Researcher: The target is a DNA ligase D 3'-phosphoesterase domain-containing protein from Planctomycetota. Its surface mixes aromatic rings with charged and polar groups, so how does a nanobody cover the greasy parts without stranding a charge?

The target sequence is: MNGNRFVVQEHTTPEGIHWDLMLERDGVLLTFRLEDEPAQSLGHTVRAVKIFDHPLRFLTYEGPVQKGTGNVRIADRGAYECRSQSEDLLALALDGIVLRGDFTLTRIEGDEWRFSAQNAHERG

The starting nanobody, numbered sequentially rather than by an antibody scheme, is: EVQLVESGGGLVQAGGSLRLFCAASGFTVSDYYIAWLRQAPGKRREWVALIITDGETSYADSVKDRFTISRDNAKNTVSLQMNSLKPEDTAIYFCARIEDNEYTLWGQGTQVTVSS

Predicted starting complex, target first:
């Protein structure tokens, strides 16, 4: 009945913009920093970095992050289902506004991961 | 000489309480997000508590209502009050500084052992 939630936060800093994909699991948000805007994952593999788990308040939070050095807005949100998982793989069905369909997060080395829609390679 | 040093760990019986301290040198703790994490034997390090720059706090579900993170700006420390301790809370506890969603500084950790 109750599905898990996800959000993509757009984090703007003086150094640039990055996006954090956050997946609710076990009372926290598993967090992957995306190196490209989320829509790019629909056609191409996007590099991601696993970072610290975030508290659930970040599902809805918008505003400053530290002492005003950065700002966060919500760029996507929705429900997700984890179809399978291992230490190195999360197979996800995302039902967001931007990210909709089947996606994978695949660990390459350490905290370096890749994120893409399941058909991204076939479309090139 | 930028560092974080944890203290206050030890052995405690189930149901007991313990207070951990994280002392910062070379920077002001109120300028950063500060987290407590823990690593139990054979398990991955997991986030426990967070205090952000404006003083708001957040907790993992497993410790909510039992643990309290707080900050003492005059002493430049962050602390973790742990109540109603369970054997599952046995772990090495670390504090960490966060900048731009990255852990940029770690303490060496302090052992907490909860006996049944």
């Amino acid at each position: 009945m109750n599905g898990n939630r996800f959000v993509v936060q757009e984090h703007t800093t003086p150094e640039g913009i990055h996006w954090d994909l956050m997946l609710e699991r076990d009372g926290v948000l598993l967090t992957f920093r995306l190196e490209d805007e989320p829509a790019q994952s629909l056609g191409h593999t996007v590099r991601a970095v696993k970072i610290f788990d975030h508290p659930l308040r970040f599902l809805t939070y918008e505003g400053p992050v530290q002492k005003g050095t950065g700002n966060v807005r919500i760029a996507d949100r929705g429900a997700y289902e984890c179809r399978s998982q291992s230490e190195d793989l999360l197979a996800l069905a995302l039902d967001g506004i931007v990210l909709r369909g089947d996606f994978t997060l695949t660990r390459i080395e350490g905290d370096e991961w890749r994120f893409s829609a399941q058909n991204a390679h076939e479309r090139g | 000489e930028v560092q974080l040093v944890e203290s206050g760990g030890g052995l405690v019986q189930a149901g007991g309480s313990l207070r951990l301290f994280c002392a910062a040198s070379g920077f002001t703790v109120s300028d950063y997000y500060i987290a407590w994490l823990r690593q139990a034997p054979g398990k991955r390090r997991e986030w426990v508590a967070l205090i952000i720059t404006d003083g708001e706090t957040s907790y993992a579900d497993s410790v909510k209502d039992r643990f309290t993170i707080s900050r003492d700006n005059a002493k430049n420390t962050v602390s973790l009050q742990m109540n109603s301790l369970k054997p599952e809370d046995t772990a090495i506890y670390f504090c960490a500084r966060i900048e731009d969603n990255e852990y940029t500084l770690w303490g060496q950790g302090t052992q907490v052992t909860v006996s049944s």

Modeller: Every structure and binding effect here comes from computation, not measurement. At the start, the binder's CDR1 meets target Gln66 and Lys67, its framework Trp47 touches target Asp53, and its CDR3 gathers around target His11, Arg33, Phe52 and His54. Each variant mutates the binder and is compared with the reference, the best design so far.

Researcher: What does Y33R do in CDR1?

Modeller: Predicted affinity falls. Binder Tyr33 rests against target Gln66, whereas with arginine the model finds no reliable pose. A flexible cation may be a poor substitute for a ring here.

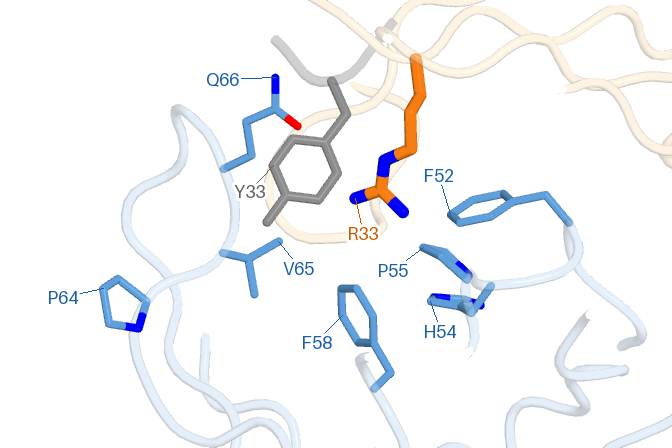
Y33R near target Phe52, His54 and Gln66, with the old side chain gray, the new one orange and target residues blue. Throughout, dashed lines are the polar contacts of just the one model drawn; a bond that most other predictions lack is treated as absent in the text.

Researcher: And S58V, in CDR2?

Modeller: Predicted affinity rises sharply, making this the reference. The serine has no steady partner, but valine nestles against target Val28, Asp53, His54 and Pro55, probably burying nonpolar surface. Nearby, binder Ile52 gains contact with target Phe58, and binder Glu56 with target Pro55.

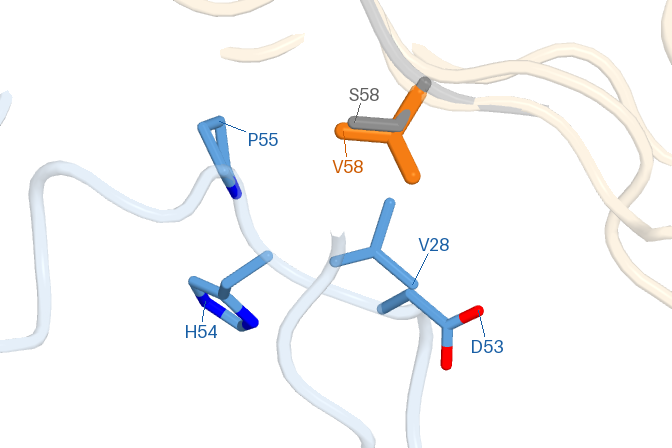
S58V beside target Val28, Asp53, His54 and Pro55, with the old binder laid onto the new pose.

Researcher: How does D31M fare in CDR1?

Modeller: It is a poorer predicted binder. Methionine still touches target Lys67 but cannot form the aspartate's salt bridge, which suggests that the charge contributes.

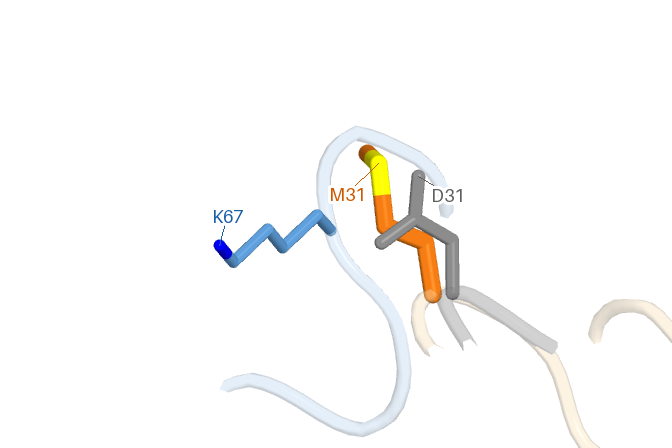
D31M beside target Lys67.

Researcher: What about D31S and V58E, with I98L and D100N in CDR3?

Modeller: The predicted effect is strongly negative, and no dependable pose emerges. In the reference, binder Ile98 lies against target Phe52, and binder Asp100 hydrogen-bonds to target His11. The variant alters both, removes the charge facing target Lys67, and puts an acid where valine touches target Asp53. Any of these could be responsible.

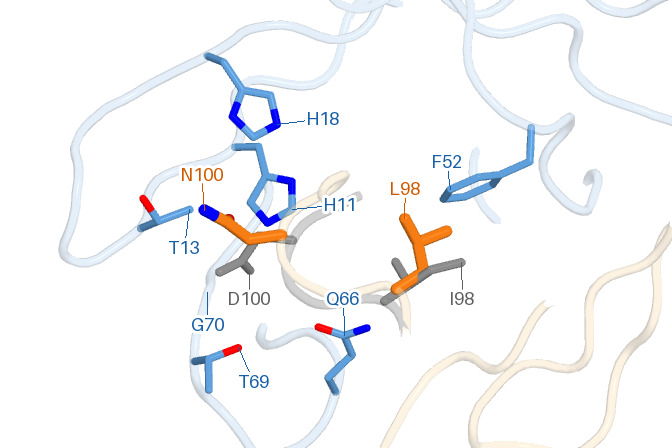
D100N and I98L near target His11, Phe52 and Gln66, with the variant laid onto the earlier pose.

Researcher: Suppose L50S and Y59N in CDR2 join E99P and N101D in CDR3?

Modeller: Predicted affinity falls steeply, leaving the pose uncertain. Binder Tyr59 and Glu99 only graze the target in the reference, but Leu50 covers target Phe52, and Asn101 hydrogen-bonds to target Asp20 and His54. Lost packing, acid repulsion and a proline-constrained loop are all plausible causes.

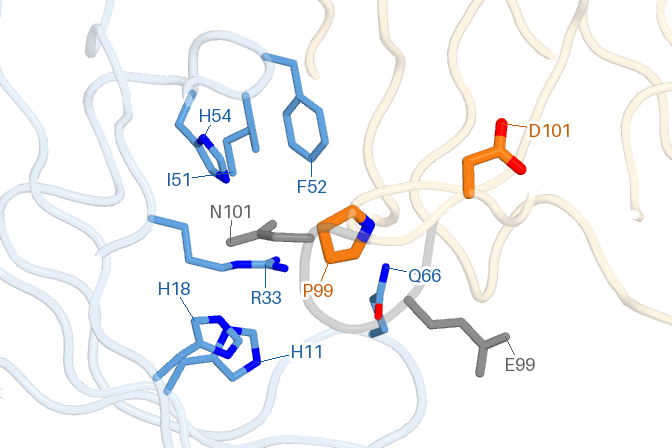
N101D and E99P near target Arg33, Phe52 and His54, with the variant laid onto the earlier pose.

Researcher: What happens with E56D in CDR2?

Modeller: Predicted affinity is essentially unchanged, so the reference stays. The shorter acid packs less against target Arg57 but keeps the salt bridge to it and the contact with target Pro55. Either length seems to serve.

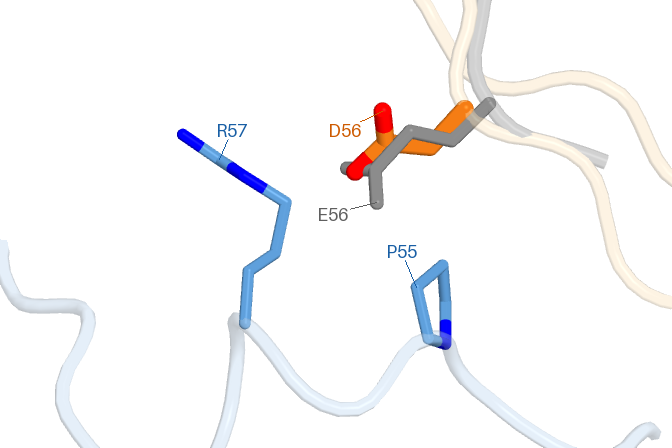
E56D beside target Pro55 and Arg57.

Researcher: And Y32V and Y33H in CDR1, together with I98L and N101F?

Modeller: That is a poorer predicted binder. The pose shifts, and the new phenylalanine settles among target His11, His54, Phe58, Tyr61 and Val72, while binder Val32, His33 and Leu98 make only glancing contacts. Binder Trp47, Leu50 and residue 98 all lose their packing on target Phe52. Uncovering that ring may be costly, though no single mutation can be blamed.

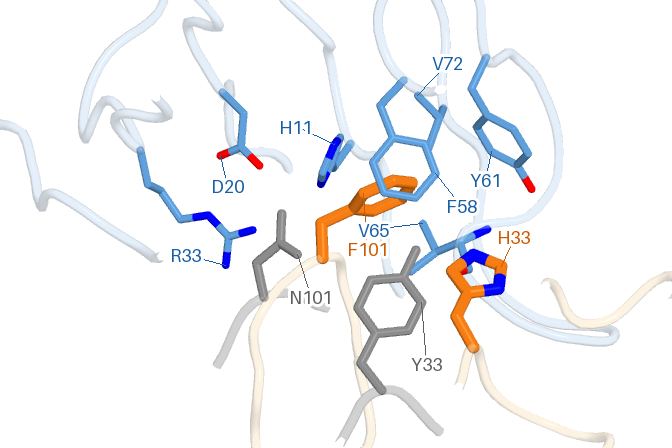
N101F and Y33H near target His11, Phe58, Tyr61 and Val65.

Researcher: What does V58K do?

Modeller: Predicted affinity falls a long way, and the model cannot place the binder with confidence. Lysine might seem a partner for target Asp53, but the valine also touches target Val28 and Pro55, and that niche apparently prefers something compact and nonpolar.

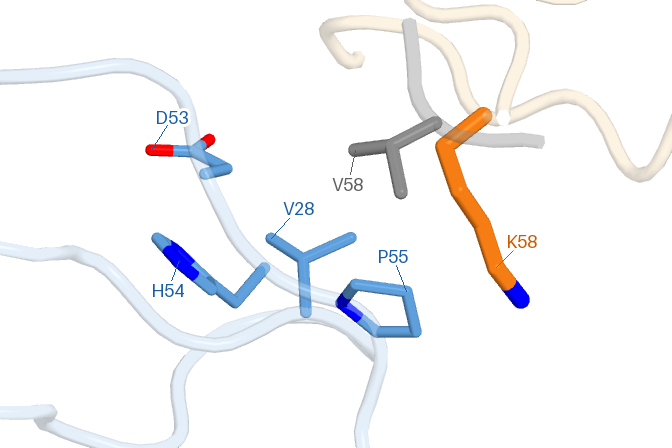
V58K near target Val28, Asp53, His54 and Pro55.

Researcher: How about Y33W, I52D, E99N and Y103N, across all three CDRs?

Modeller: The result is a much poorer predicted binder, without a trustworthy pose. In the reference, binder Ile52 covers target Pro55 and Phe58, and binder Tyr103 leans on target Phe52. Making both small and polar could remove useful packing. The changes at binder positions 33 and 99, near target Gln66, cannot be judged separately.

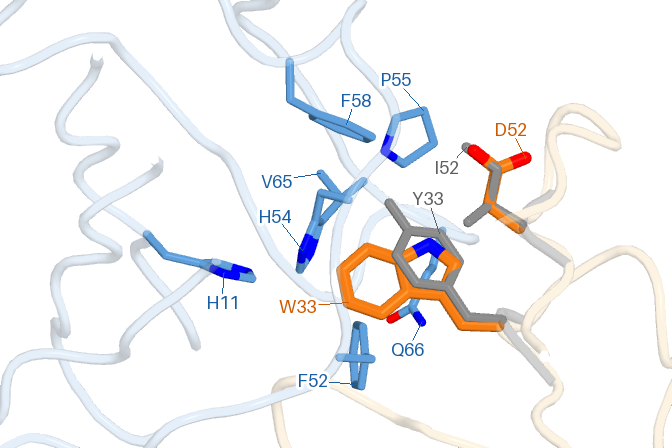
Y33W and I52D near target Phe52, Pro55 and Phe58, with the variant laid onto the earlier pose.

Researcher: What about N101K?

Modeller: The predicted effect is negative. Lysine forms a salt bridge with target Asp20 and a hydrogen bond to target Gln9, but the asparagine's hydrogen bond to target His54 and backbone bond to target Arg33 disappear. Binder Asp100 also loses its backbone bond to target Gln66. The new ion pair apparently does not repay those losses.

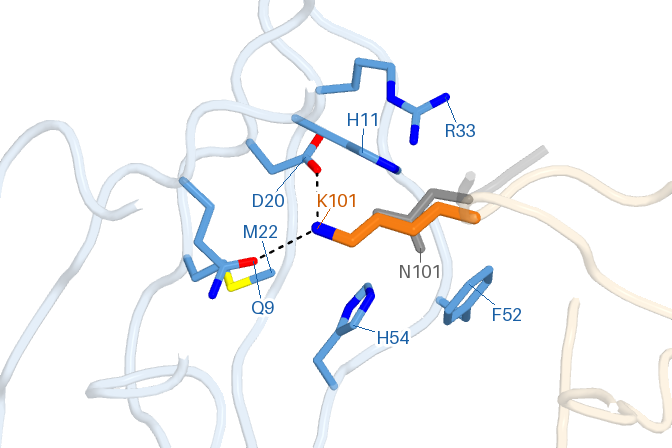
N101K among target Gln9, Asp20, Arg33 and His54.

Researcher: And N101F by itself?

Modeller: Predicted affinity falls. The ring touches a broad area, including target His11, Phe52, His54, Phe58 and Val65, but replaces the asparagine's hydrogen bonds. Binder Tyr33 also loses target Gln66, and binder Ile52 loses target Phe58, so the bulk may disturb packing elsewhere.

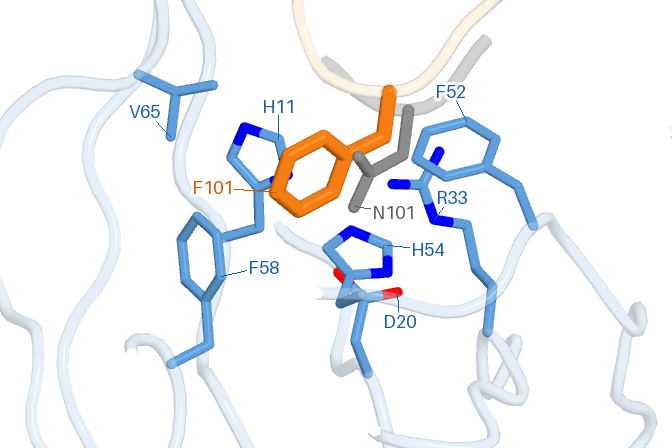
N101F among target His11, Phe52, His54, Phe58 and Val65.

Researcher: What does the charge reversal E102R do in CDR3?

Modeller: It gives a better predicted binder, which becomes the reference. The glutamate's salt bridge with target Arg33 gives way to packing between like charges, and binder Asp100 loses its backbone bond to that same residue. Arginines can stack, but these contacts do not really explain the gain.

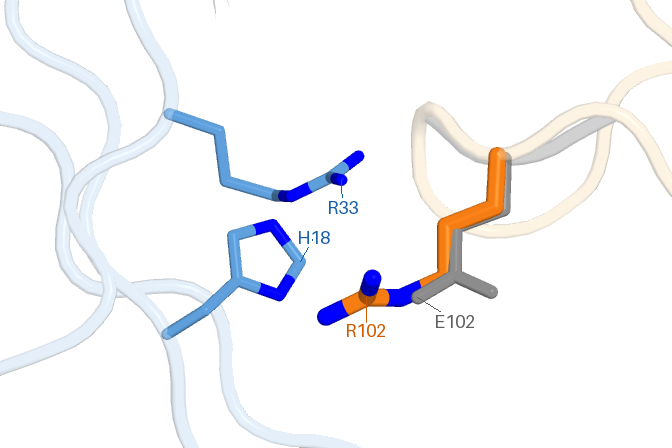
E102R near target His18 and Arg33.

Researcher: What if D54Y in CDR2 comes with E99H, N101M and R102D?

Modeller: The predicted effect is heavily negative. Binder Asp102 restores a salt bridge to target Arg33, and His99 packs against target Gln66. However, binder Tyr54 gives up a salt bridge to target Arg57, Met101 lacks the asparagine's side-chain hydrogen bonds, and Asp100 trades target His11 for Thr69. Their separate costs are unknown.

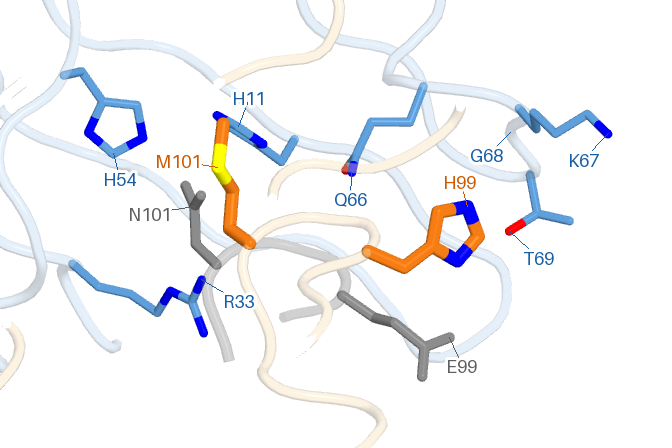
N101M and E99H near target His11, Arg33, His54 and Gln66.

Researcher: And D31N, Y33Q, D100A and Y103F?

Modeller: Predicted affinity falls markedly. Binder Phe103 keeps the contact with target Phe52, but Asn31 loses target Lys67 and Gln33 only brushes the surface. Binder Ala100 makes backbone bonds to target His18 and Arg33 while giving up target His11 and Thr13. The losses may well add up.

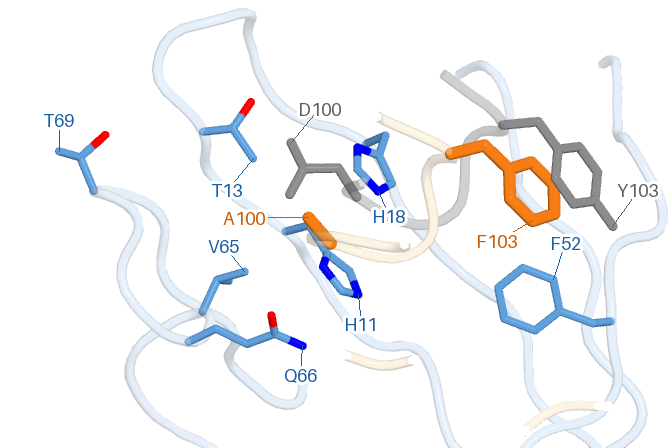
D100A and Y103F near target His11, His18, Phe52 and Gln66.

Researcher: What does N101G do?

Modeller: It makes a poorer predicted binder. Without a side chain, the position loses its hydrogen bonds to target Asp20 and His54 and hardly reaches target Arg33 or Phe52. Binder Arg102 gains a salt bridge with target Glu15, which seems insufficient compensation.

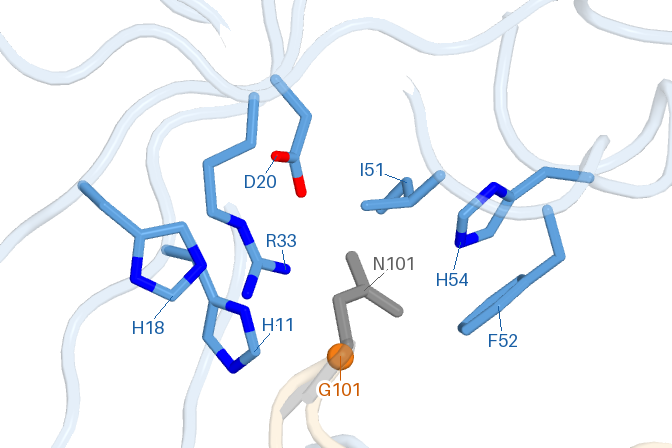
N101G near target Asp20, Arg33, Phe52 and His54.

Researcher: And Y33W, D54S, Y59L and N101G together?

Modeller: Predicted affinity rises, and this becomes the reference. Binder Trp33 lies against target Phe52, His54, Phe58 and Val65, where the tyrosine rested on target Gln66. Binder Gly101 keeps a backbone bond to target Arg33, and Asp100 gains a hydrogen bond to target Thr69. Binder Ser54 and Leu59 have no steady partners, so position 54 loses its salt bridge to target Arg57.

Since N101G alone is unfavorable, the gain depends on its companions. Perhaps glycine leaves room for tryptophan, which touches much of the surface that binder Phe101 did, but no variant isolates that pairing.

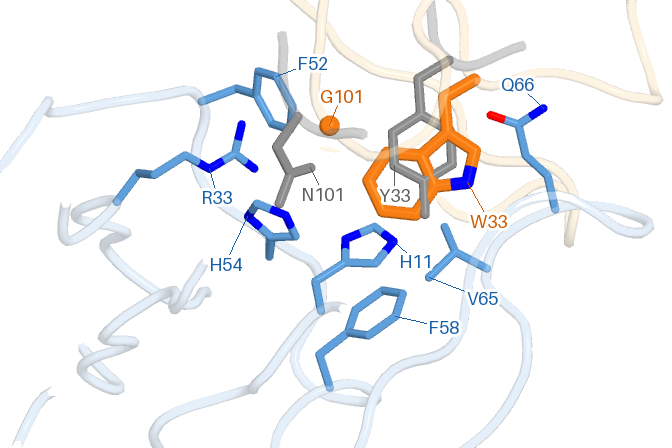
N101G and Y33W near target Arg33, Phe52, His54, Phe58 and Val65.

Researcher: Which design is best overall?

Modeller: That last variant, which carries Y33W, D54S, S58V, Y59L, N101G and E102R. It is a far better predicted binder than the start, and its modelled interface is confident.

Its sequence is: EVQLVESGGGLVQAGGSLRLFCAASGFTVSDYWIAWLRQAPGKRREWVALIITSGETVLADSVKDRFTISRDNAKNTVSLQMNSLKPEDTAIYFCARIEDGRYTLWGQGTQVTVSS

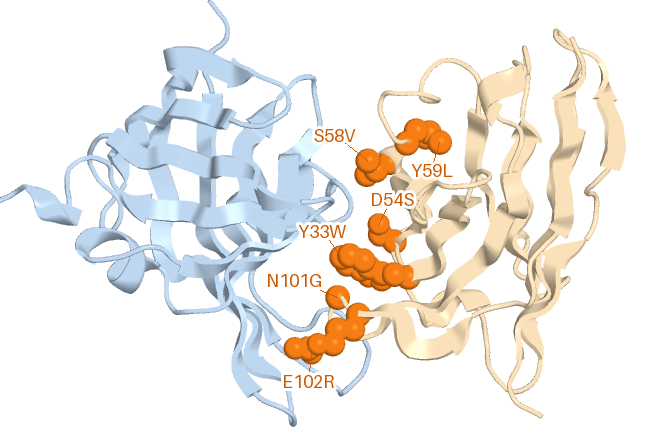
The final complex, with the target pale blue, the binder pale orange and side chains that differ from the start as orange spheres.

Researcher: So what does this target want from a binder?

Modeller: The predictions favor nonpolar cover over target Phe52, Pro55 and Phe58. Binder Trp33, Trp47, Leu50, Ile98 and Tyr103 surround the first, and Ile52 covers the other two. The clearest single gain comes from a compact hydrophobe, valine, at binder position 58.

Around that core, they favor keeping an acid at binder position 56 facing target Arg57, and Asp100 beside target His11 and Thr69, although the latter is never changed alone. Arginine is preferred to glutamate at 102, for unclear reasons. Aspartate beats methionine at 31, though its salt bridge is absent from the final interface. Position 101 favors asparagine when Tyr33 is present, with glycine succeeding only in the set that includes Trp33.

They disfavor arginine at binder position 33, lysine at 58, lysine or phenylalanine at 101, and combinations that strip packing from the target's aromatic patch.